# A nanobody against a Tylenchina nuclear receptor domain, edit by edit

The starting design was a 124-residue nanobody that rested its CDR1 and CDR3 loops on a largely hydrophobic, helical surface. Its target was a Tylenchina protein containing a nuclear receptor ligand-binding domain (NR LBD).

Target sequence: MLMNLLNTEIKISRGDTLKDPAEIYPLHITIREVIENPSKIKGKRTEMRYEPYRMAKNEELCLIVYRRVLAAIDWVEYLAEMVDGLSTDDRIALVKSCFAPLLLFKCSARTAMVTEKDDILCLSNFAFVPRNIAKAYTDTYHLDNSLVERLINELVKPFRKLKITEEEVVCLSAIIVLNPMAKDLSETGIQKIS

Starting nanobody: QVQLVESGGGSVQAGGSLRLSCAASGSTIGFLTMAWFRQAPGKGREGVAVIGGKAYYADAVKGRFTISQDNAKNTLYLQMNSLKPEDTAMYYCAALLLGLPDSYGTDPRDMDYWGQGTQVTVSS

Predicted complex (target, then binder):
């Protein structure tokens, strides 16, 4: 149901702590442990806000990605219940398949929604990366300029022109997560999400 | 889907150098905690180096090996200098979504992606 997807997006984005990612992450925990013992991650989900208040530092990129992996797990856990449940192994397979395209999609969609600037890509935690990072920084940044350039041109600009909505974001998120081509997905898992 | 492919292995005399490469596809390596593991014949896989903001090394390789990455080429490297016969092993590129960027001691069973490995042989 669309309303449940919208509420899930709000809950995942809000998180459950006021701490900064640097105070919490990284944690010594695996994807399997998060799925099998969710109490270990309680209070460890920082808020994801995309307003571009500062240029991201190199040490922030892994923390931002860490939070996005937790969001991908939360989406898989929610959607797994909508398809009558999935095994832990199938949930892990979906997380491994979806985390990267989901991260790129969310950053691009949120950039289109929160700013009219055409030379930045917004990340969570109020940070952005510029379209043209100076050569001196490219070896220390975990994102390269060609990826940022492609995301701005191929995703952000079309999403902005189409005036992408919250409803479209959550529906596309579900499609990205429920990938029947995920590596190591069981035959039962393929059938349930197809 | 993330794929990792190692290259640059080979045979070398003790004291020599090799540079291993790990080409990634399906995700930027900037999204991942990246690591090198190795497995000597008849032994388990052990961590060699990890990078996720900072680099960390196993005691056996500190000062001799350097882990680095080139985000433009989406490639992870391991520069191996002053090689010893005990460095002989199959070397694996690995990646972790929820990692500890200040530790190489991550259990190999916890890694999310693996390459197929590249052989390094160091003769005396």
């Amino acid at each position: 149901m669309l309303m449940n997807l919208l509420n899930t997006e709000i809950k995942i984005s809000r998180g459950d702590t006021l701490k900064d990612p640097a105070e919490i992450y990284p944690l010594h925990i695996t994807i399997r442990e998060v799925i099998e013992n969710p109490s270990k991650i309680k209070g460890k989900r920082t808020e994801m806000r995309y307003e571009p208040y500062r240029m991201a530092k190199n040490e922030e990129l892994c923390l931002i990605v860490y939070r996005r992996v937790l969001a991908a797990i939360d989406w898989v856990e929610y959607l797994a219940e909508m398809v009558d449940g999935l095994s832990t192994d199938d949930r892990i397979a979906l997380v491994k398949s979806c985390f990267a395209p989901l991260l790129l999609f969310k950053c691009s969609a949120r950039t289109a929604m929160v700013t009219e600037k055409d030379d930045i890509l917004c990340l969570s935690n109020f940070a952005f990366v510029p379209r043209n990072i100076a050569k001196a920084y490219t070896d220390t940044y975990h994102l390269d300029n060609s990826l940022v350039e492609r995301l701005i041109n191929e995703l952000v600009k079309p999403f902005r022109k189409l005036k992408i909505t919250e409803e479209e974001v959550v529906c596309l998120s579900a499609i990205i997560v429920l990938n029947p081509m995920a590596k190591d997905l069981s035959e039962t898992g393929i059938q349930k999400i197809s | 889907q993330v794929q990792l492919v190692e290259s640059g292995g080979g045979s070398v005399q003790a004291g020599g150098s090799l540079r291993l490469s790990c080409a990634a596809s399906g995700s930027t390596i900037g999204f991942l905690t990246m690591a090198w593991f190795r497995q000597a014949p008849g032994k388990g896989r052990e961590g060699v180096a990890v990078i996720g903001g900072k680099a960390y090394y196993a005691d056996a390789v500190k000062g001799r090996f350097t882990i680095s990455q080139d985000n433009a080429k989406n490639t992870l490297y391991l520069q191996m200098n002053s090689l010893k016969p005990e460095d002989t092993a199959m070397y694996y590129c690995a990646a972790l979504l929820l990692g500890l960027p200040d530790s190489y001691g991550t259990d190999p069973r916890d890694m999310d992606y693996w390459g197929q490995g590249t052989q390094v042989t160091v003769s005396s």

Nothing here was made or assayed; all structures and outcomes were computed. Residues are numbered sequentially along each chain, not by an antibody scheme.

In CDR1, binder F31 lay against target V65, F99, L103, L104 and L143. In CDR3, binder L97 and L98 shared target I31 and V69, while binder D112 and Y113 hydrogen-bonded to target K96. Each round edited the template, meaning the best design so far, and was judged against it.

## CDR3 and CDR1 on the helical face

Round 1 paired L97I with D112Y in CDR3. The leucine had touched target I31, V69 and F99, and the aspartate had lain against target K96, bonding to it through the backbone. The predicted outcome was a loss of binding. The variant could not be placed reliably, leaving no contacts to separate the edits, though removing a negative charge beside a lysine may have hurt.

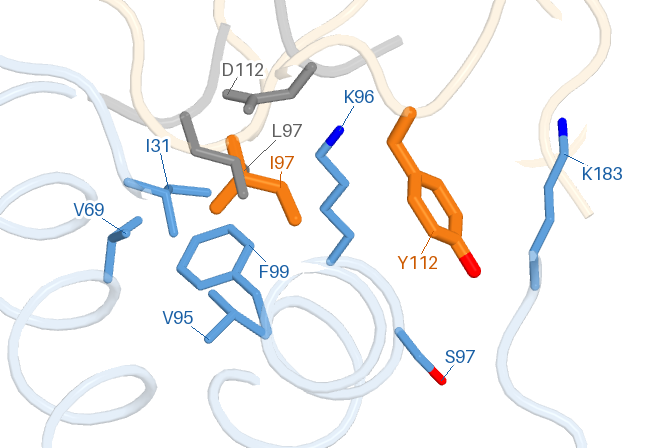
L97I and D112Y near target I31, V69, K96 and F99, with old side chains gray, new ones orange and target residues blue. Here and below, any dashes link polar atoms that lie close in one sampled model; the text counts only contacts that most of the models share.

Round 2 made L98D, at a CDR3 leucine nestled among target I31, Y66 and V69. The computed call was that binding was sharply down. No dependable pose emerged. Burying a carboxylate among these largely nonpolar side chains would probably strip its water without supplying a partner charge.

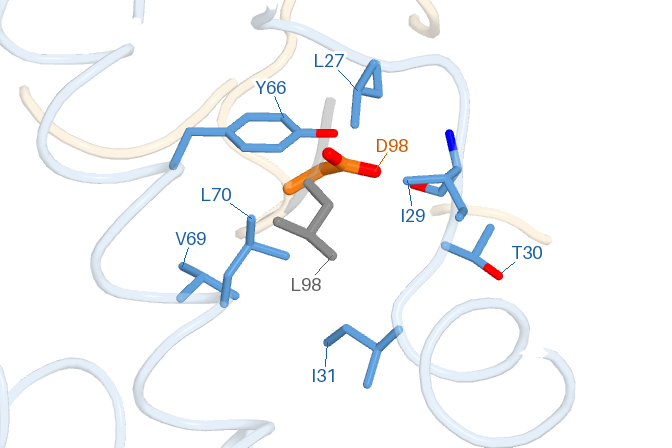
L98D laid onto the earlier design's pose, beside target I31, Y66, V69 and L70.

Round 3 combined L98F, at that same site, with F31M, which replaced the CDR1 ring lying on target V65, F99 and the nearby leucines. The variant's affinity was estimated to be far lower than the template's, and its placement was uncertain. Both new residues were hydrophobic, so shape probably mattered as well, though neither edit could be blamed alone.

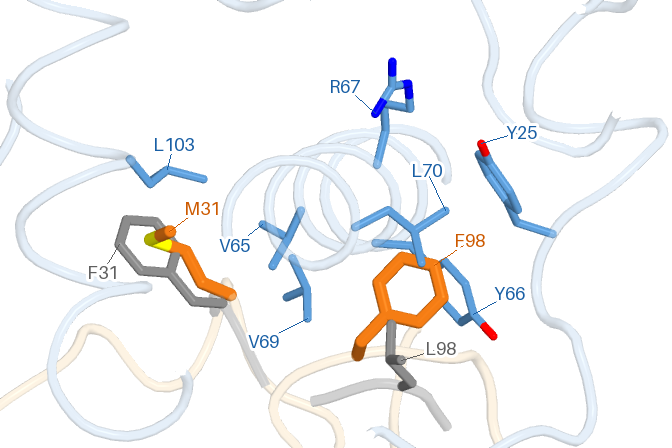
L98F and F31M superimposed on the earlier pose, with target V65, Y66, V69 and L103.

Round 4 introduced G30E in CDR1, where glycine had only grazed target H142. With this edit on the binder, modelled binding fell far below the template's. Again the pose was unresolved. Either the position had no room for a side chain, or its surroundings disfavored a negative charge.

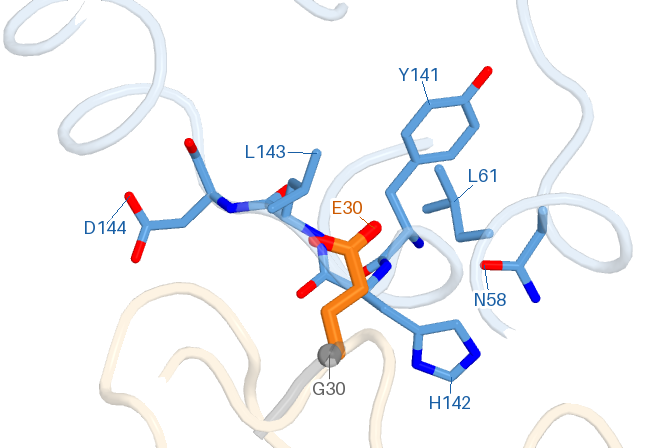
G30E laid onto the earlier pose, near target Y141, H142, L143 and D144.

Round 5 joined G30M to G53S in CDR2; both glycines had merely brushed target H142. Predicted affinity went up, and both edits entered the template. Binder M30 settled against target H142 and L143, while binder F31 lost its contact with that leucine and the new serine found no steady partner. Methionine's added packing was a plausible cause, though it was not isolated. Position 30 evidently had room, suggesting that glutamate's trouble had been its charge.

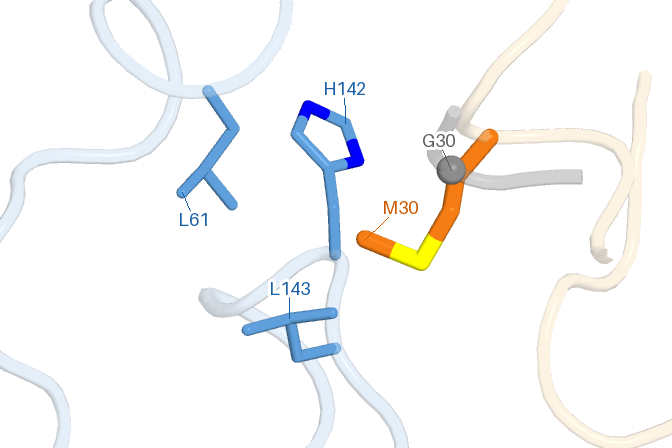
G30M beside target L61, H142 and L143.

## CDR3 and its surroundings

Round 6 tried L97I alone, at the leucine then touching target I31, V69, K96 and F99. In short, predicted binding moved strongly upward, and the edit was kept. Isoleucine had the same four partners, and binder L98 gained target I29. Meanwhile, binder D112 and Y113 lost their hydrogen bonds to target K96, and the tyrosine also stopped resting on it. Branching closer to the backbone may have seated the loop better. This cast suspicion on D112Y in round 1, although the template had since changed.

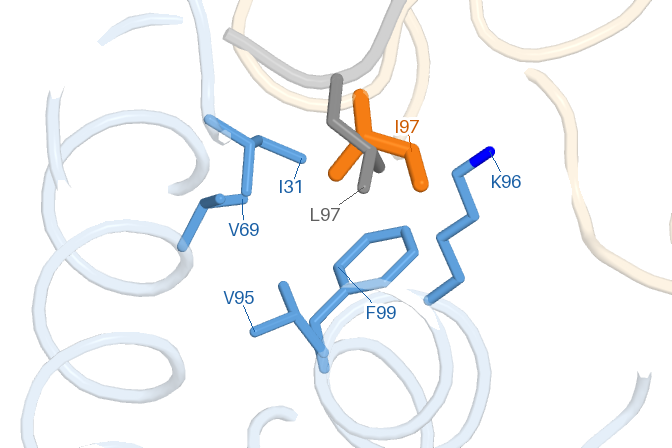
L97I among target I31, V69, K96 and F99.

Round 7 made P101G, at a CDR3 proline in glancing contact with target L27. The outcome was a predicted loss of binding. Glycine skimmed target P26 instead, and binder L98 lost a contact it had by then made with target L70. Proline restricts a backbone and glycine frees it, so the loop may have become less well organized.

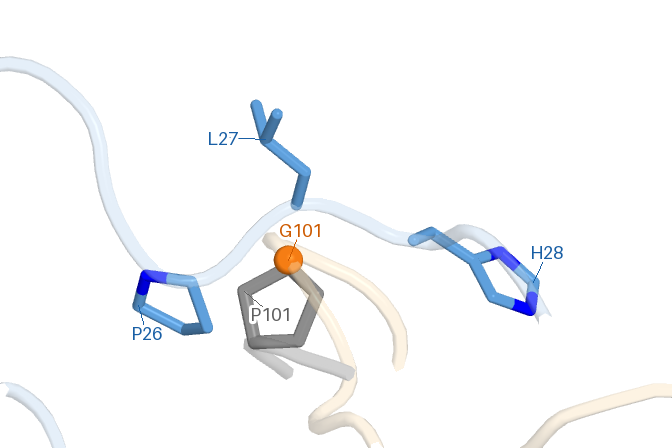
P101G next to target P26, L27 and H28.

Round 8 applied L98I to a leucine that now reached target I29, T30, I31, Y66, V69 and L70. The call from the prediction was that binding was steeply down. Isoleucine retained only target I31, Y66 and V69, although binder D112 recovered its backbone bond to target K96. Leucine, branching farther out, probably filled this site more completely. The same swap thus had opposite predicted effects at adjacent positions.

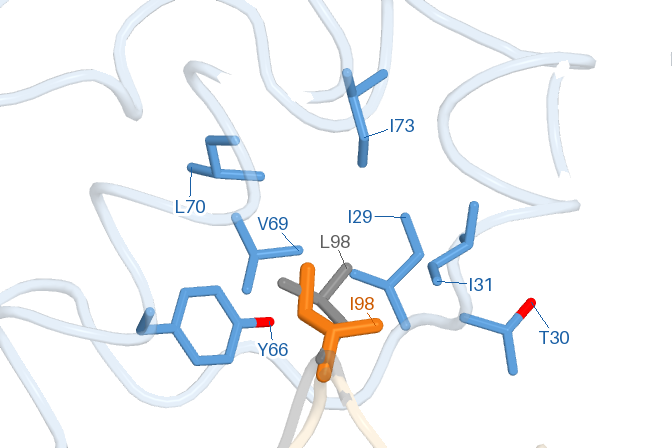
L98I with target I29, T30, I31, Y66, V69 and L70.

Round 9 coupled G52S, at a CDR2 glycine without a steady partner, with D110Q, at a CDR3 aspartate resting on target T30. Affinity was estimated to be close to that of the template, which stayed unchanged. The serine made a backbone hydrogen bond to target H142, and the glutamine still met target T30. A new hydrogen bond may do little more than replace one with water.

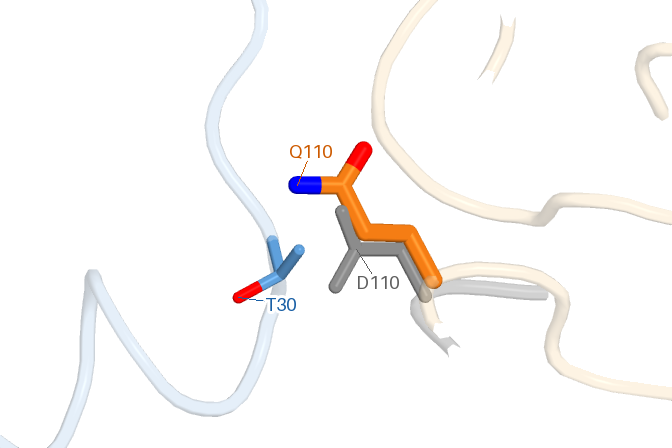
D110Q beside target T30.

Round 10 put G52S together with P101G, changing the unengaged glycine and the proline that brushed target L27. With this pair on the binder, computed binding was down against the template. This time the serine held no stable contact. The new glycine grazed target P26 and binder L98 lost target L70, just as in round 7, so removing the proline was probably enough to explain the result.

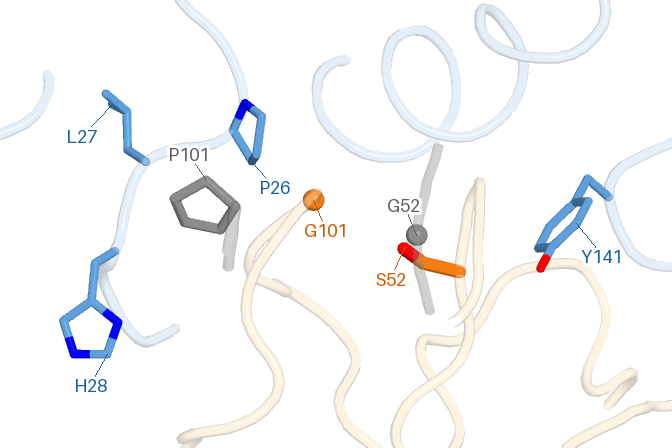
P101G and G52S with target P26, L27, H28 and Y141.

Round 11 made Y104N, at a CDR3 tyrosine with no lasting hold on the target. Predicted affinity stayed about the same, and the edit was not kept. Asparagine was equally unengaged, although binder L100 picked up target P26. In this pose, the side chain at 104 seemed to matter little.

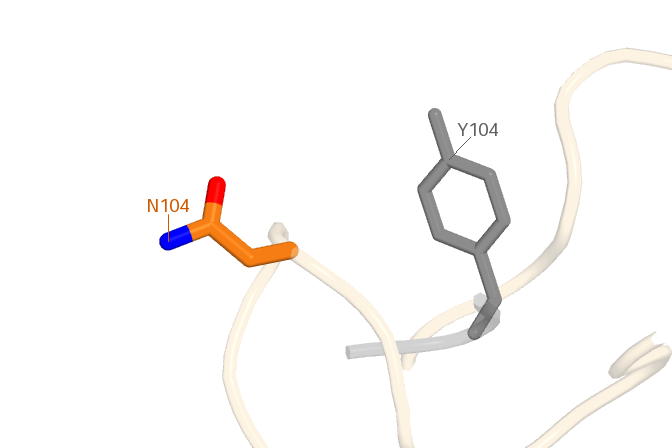
Y104N, with the old binder laid onto the new pose and no target residue close enough to draw.

Round 12 tested D110Q alone, at the aspartate lying on target T30. In sum, predicted binding moved in neither direction, and the template kept its aspartate. Glutamine preserved the contact, suggesting that this polar spot did not require a negative charge.

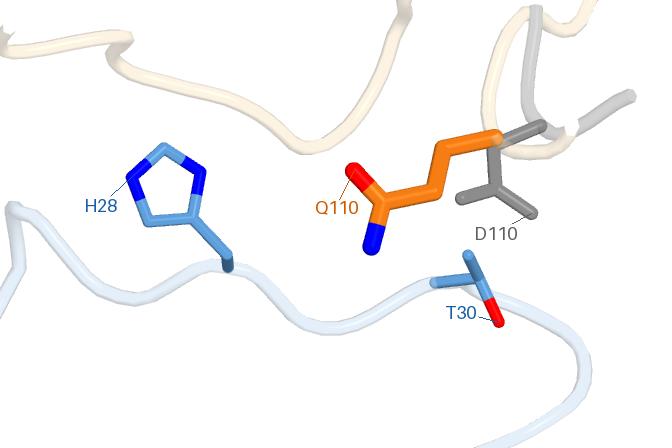
D110Q near target H28 and T30.

Round 13 returned to the proline at the edge of target L27 with P101V. The modelled outcome was a large loss of binding. Valine pressed against target P26, so the contacts alone did not explain the drop. Since both flexible glycine and branched valine fared worse, proline's likely contribution was the backbone shape imposed by its ring.

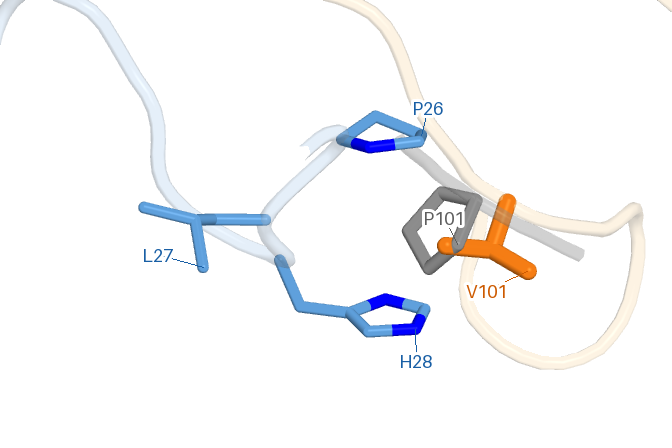
P101V alongside target P26, L27 and H28.

Round 14 combined S53N, at a serine by then lying on target E59, with I97L, at the isoleucine touching target I31, V69, K96 and F99. The computed verdict was that binding was far down. Asparagine only skimmed target E59 and C62, while leucine kept the same partners. Binder L98 lost target I29, binder L100 gained target P26, and both hydrogen bonds to target K96 returned. This largely reversed round 6, implicating I97L, though S53N may have contributed.

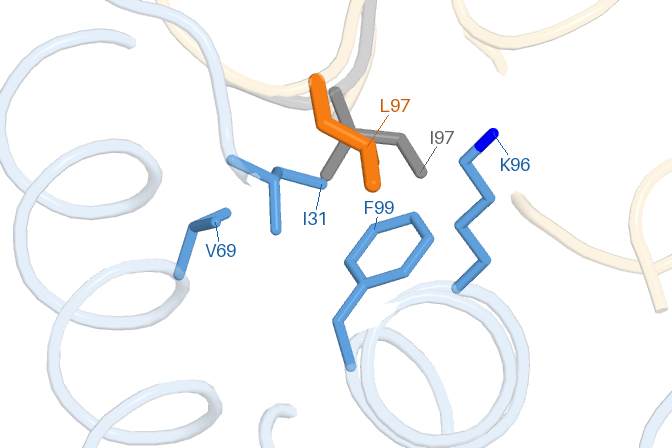
I97L among target I31, V69, K96 and F99.

## CDR2 and the outer stretch of CDR3

Round 15 made P108L, at a CDR3 proline with no consistent target contact. The variant's affinity was estimated to be far higher than the template's, and it became the new template. Leucine made no steady contact either, but the pose shifted. Binder S53 gained packing and a backbone hydrogen bond with target N58, binder Y104 reached target H28, and binder L98 let go of target L70. The effect was presumably indirect: releasing this proline's constraint may have let the nanobody settle differently.

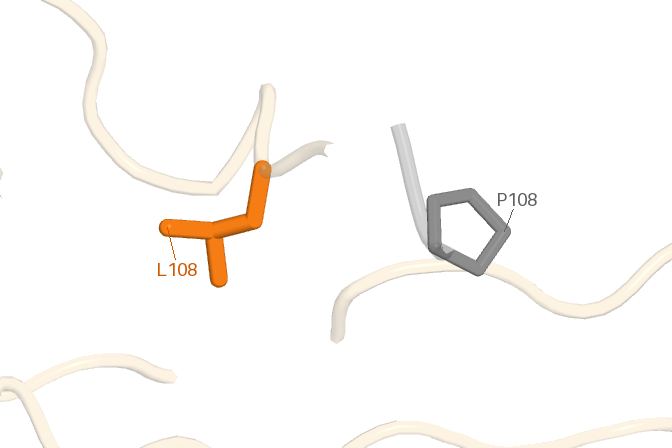
P108L, with the old binder superimposed on the new pose and no target residue within drawing range.

Round 16 placed G52D and S53K in CDR2. The glycine had no steady partner, whereas the serine bonded to target N58 and lay against both it and target E59. With these edits on the binder, predicted binding dropped far below the template's. The pose shifted, leaving aspartate unengaged and lysine touching only target E59. Binder L100 lost target Y25, L27 and Y66. Backbone hydrogen bonds gained with target Y66 and K96 did not compensate. The added bulk or charge probably disturbed the seating, even with lysine beside a glutamate.

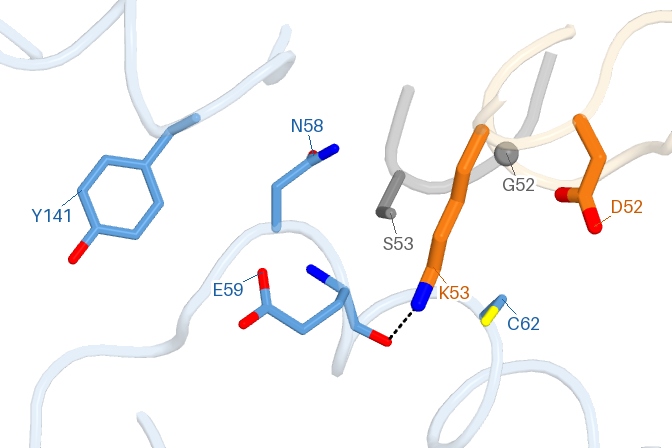
S53K and G52D near target N58, E59, C62 and Y141.

Round 17 introduced S103F, at a CDR3 serine lightly touching target L27. Predicted affinity went down sharply. The ring found no stable partner, binder S53 lost its hold on target N58, and binder L100 traded target Y25 for P26 and a backbone bond to H28. Binder L98 regained target L70. Accommodating the large ring may have pulled the loops from a more favorable arrangement.

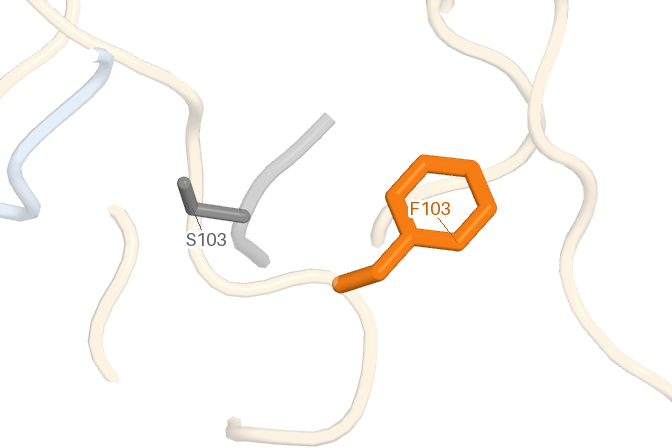
S103F, with the old binder laid onto the new pose and no target residue near enough to show.

Round 18 made D110Y, again at the aspartate on target T30. In brief, the predicted direction for binding was steeply downward. Tyrosine kept that contact, but binder Y104 and R109 both lost target H28, and binder Y113 lost target K96. New contacts from binder L98 to target L70 and from binder L100 to target C62 did not offset this. Because glutamine had been tolerated on an earlier template, bulk was a likelier cause than lost charge.

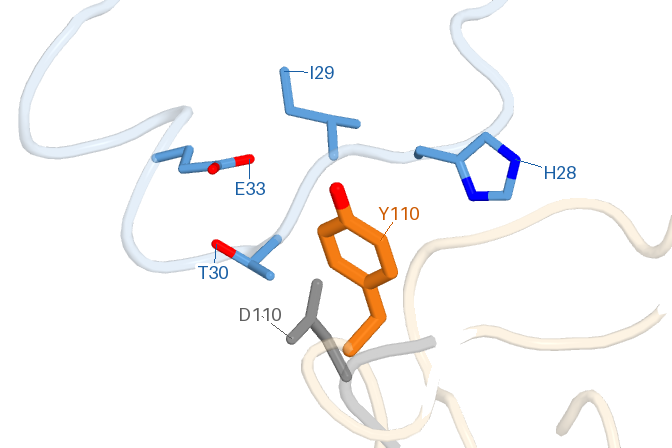
D110Y with target H28, I29, T30 and E33.

## The interface as a whole

The best design overall came from round 15 and carried G30M, G53S, L97I and P108L. It was predicted to bind far better than the start, with a confidently modelled interface.

Final nanobody: QVQLVESGGGSVQAGGSLRLSCAASGSTIMFLTMAWFRQAPGKGREGVAVIGSKAYYADAVKGRFTISQDNAKNTLYLQMNSLKPEDTAMYYCAALILGLPDSYGTDLRDMDYWGQGTQVTVSS

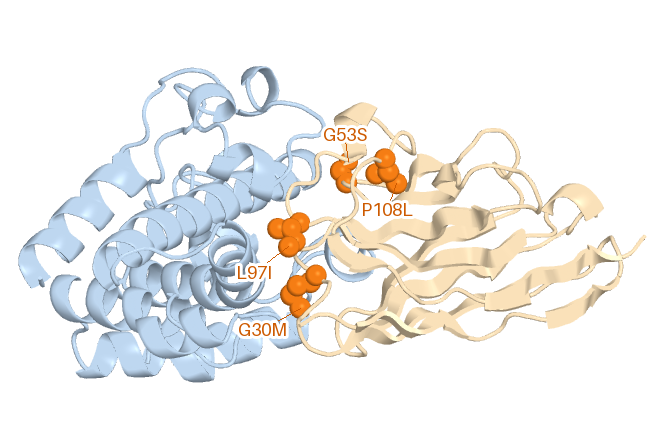
The whole final complex, with the target pale blue, the binder pale orange and the side chains changed by G30M, G53S, L97I and P108L as orange spheres.

The predictions favored a precisely shaped hydrophobic center: isoleucine at binder position 97 against target I31, V69 and F99, and leucine at binder position 98 against target I31, Y66 and V69. In CDR1, binder F31 covered the patch around target F99 and L103, and binder M30 lay on target L143 and L147, though neither residue's contribution was isolated.

Around that center, they favored modest, mostly polar side chains: the binder's serine at 53 beside target N58 and E59, and its aspartate or glutamine at 110 beside target T30. Binder D112 ended in a salt bridge with target K96. For CDR3, they preferred proline at 101 but leucine at 108, probably for reasons of loop shape.

The predictions disfavored acidic residues at binder positions 30 and 98, isoleucine at 98, large aromatic rings at 103 and 110, and the charged pair at 52 and 53. Nor did they reward hydrogen bonds for their own sake: backbone bonding to target K96 reappeared in several variants predicted to bind much more weakly.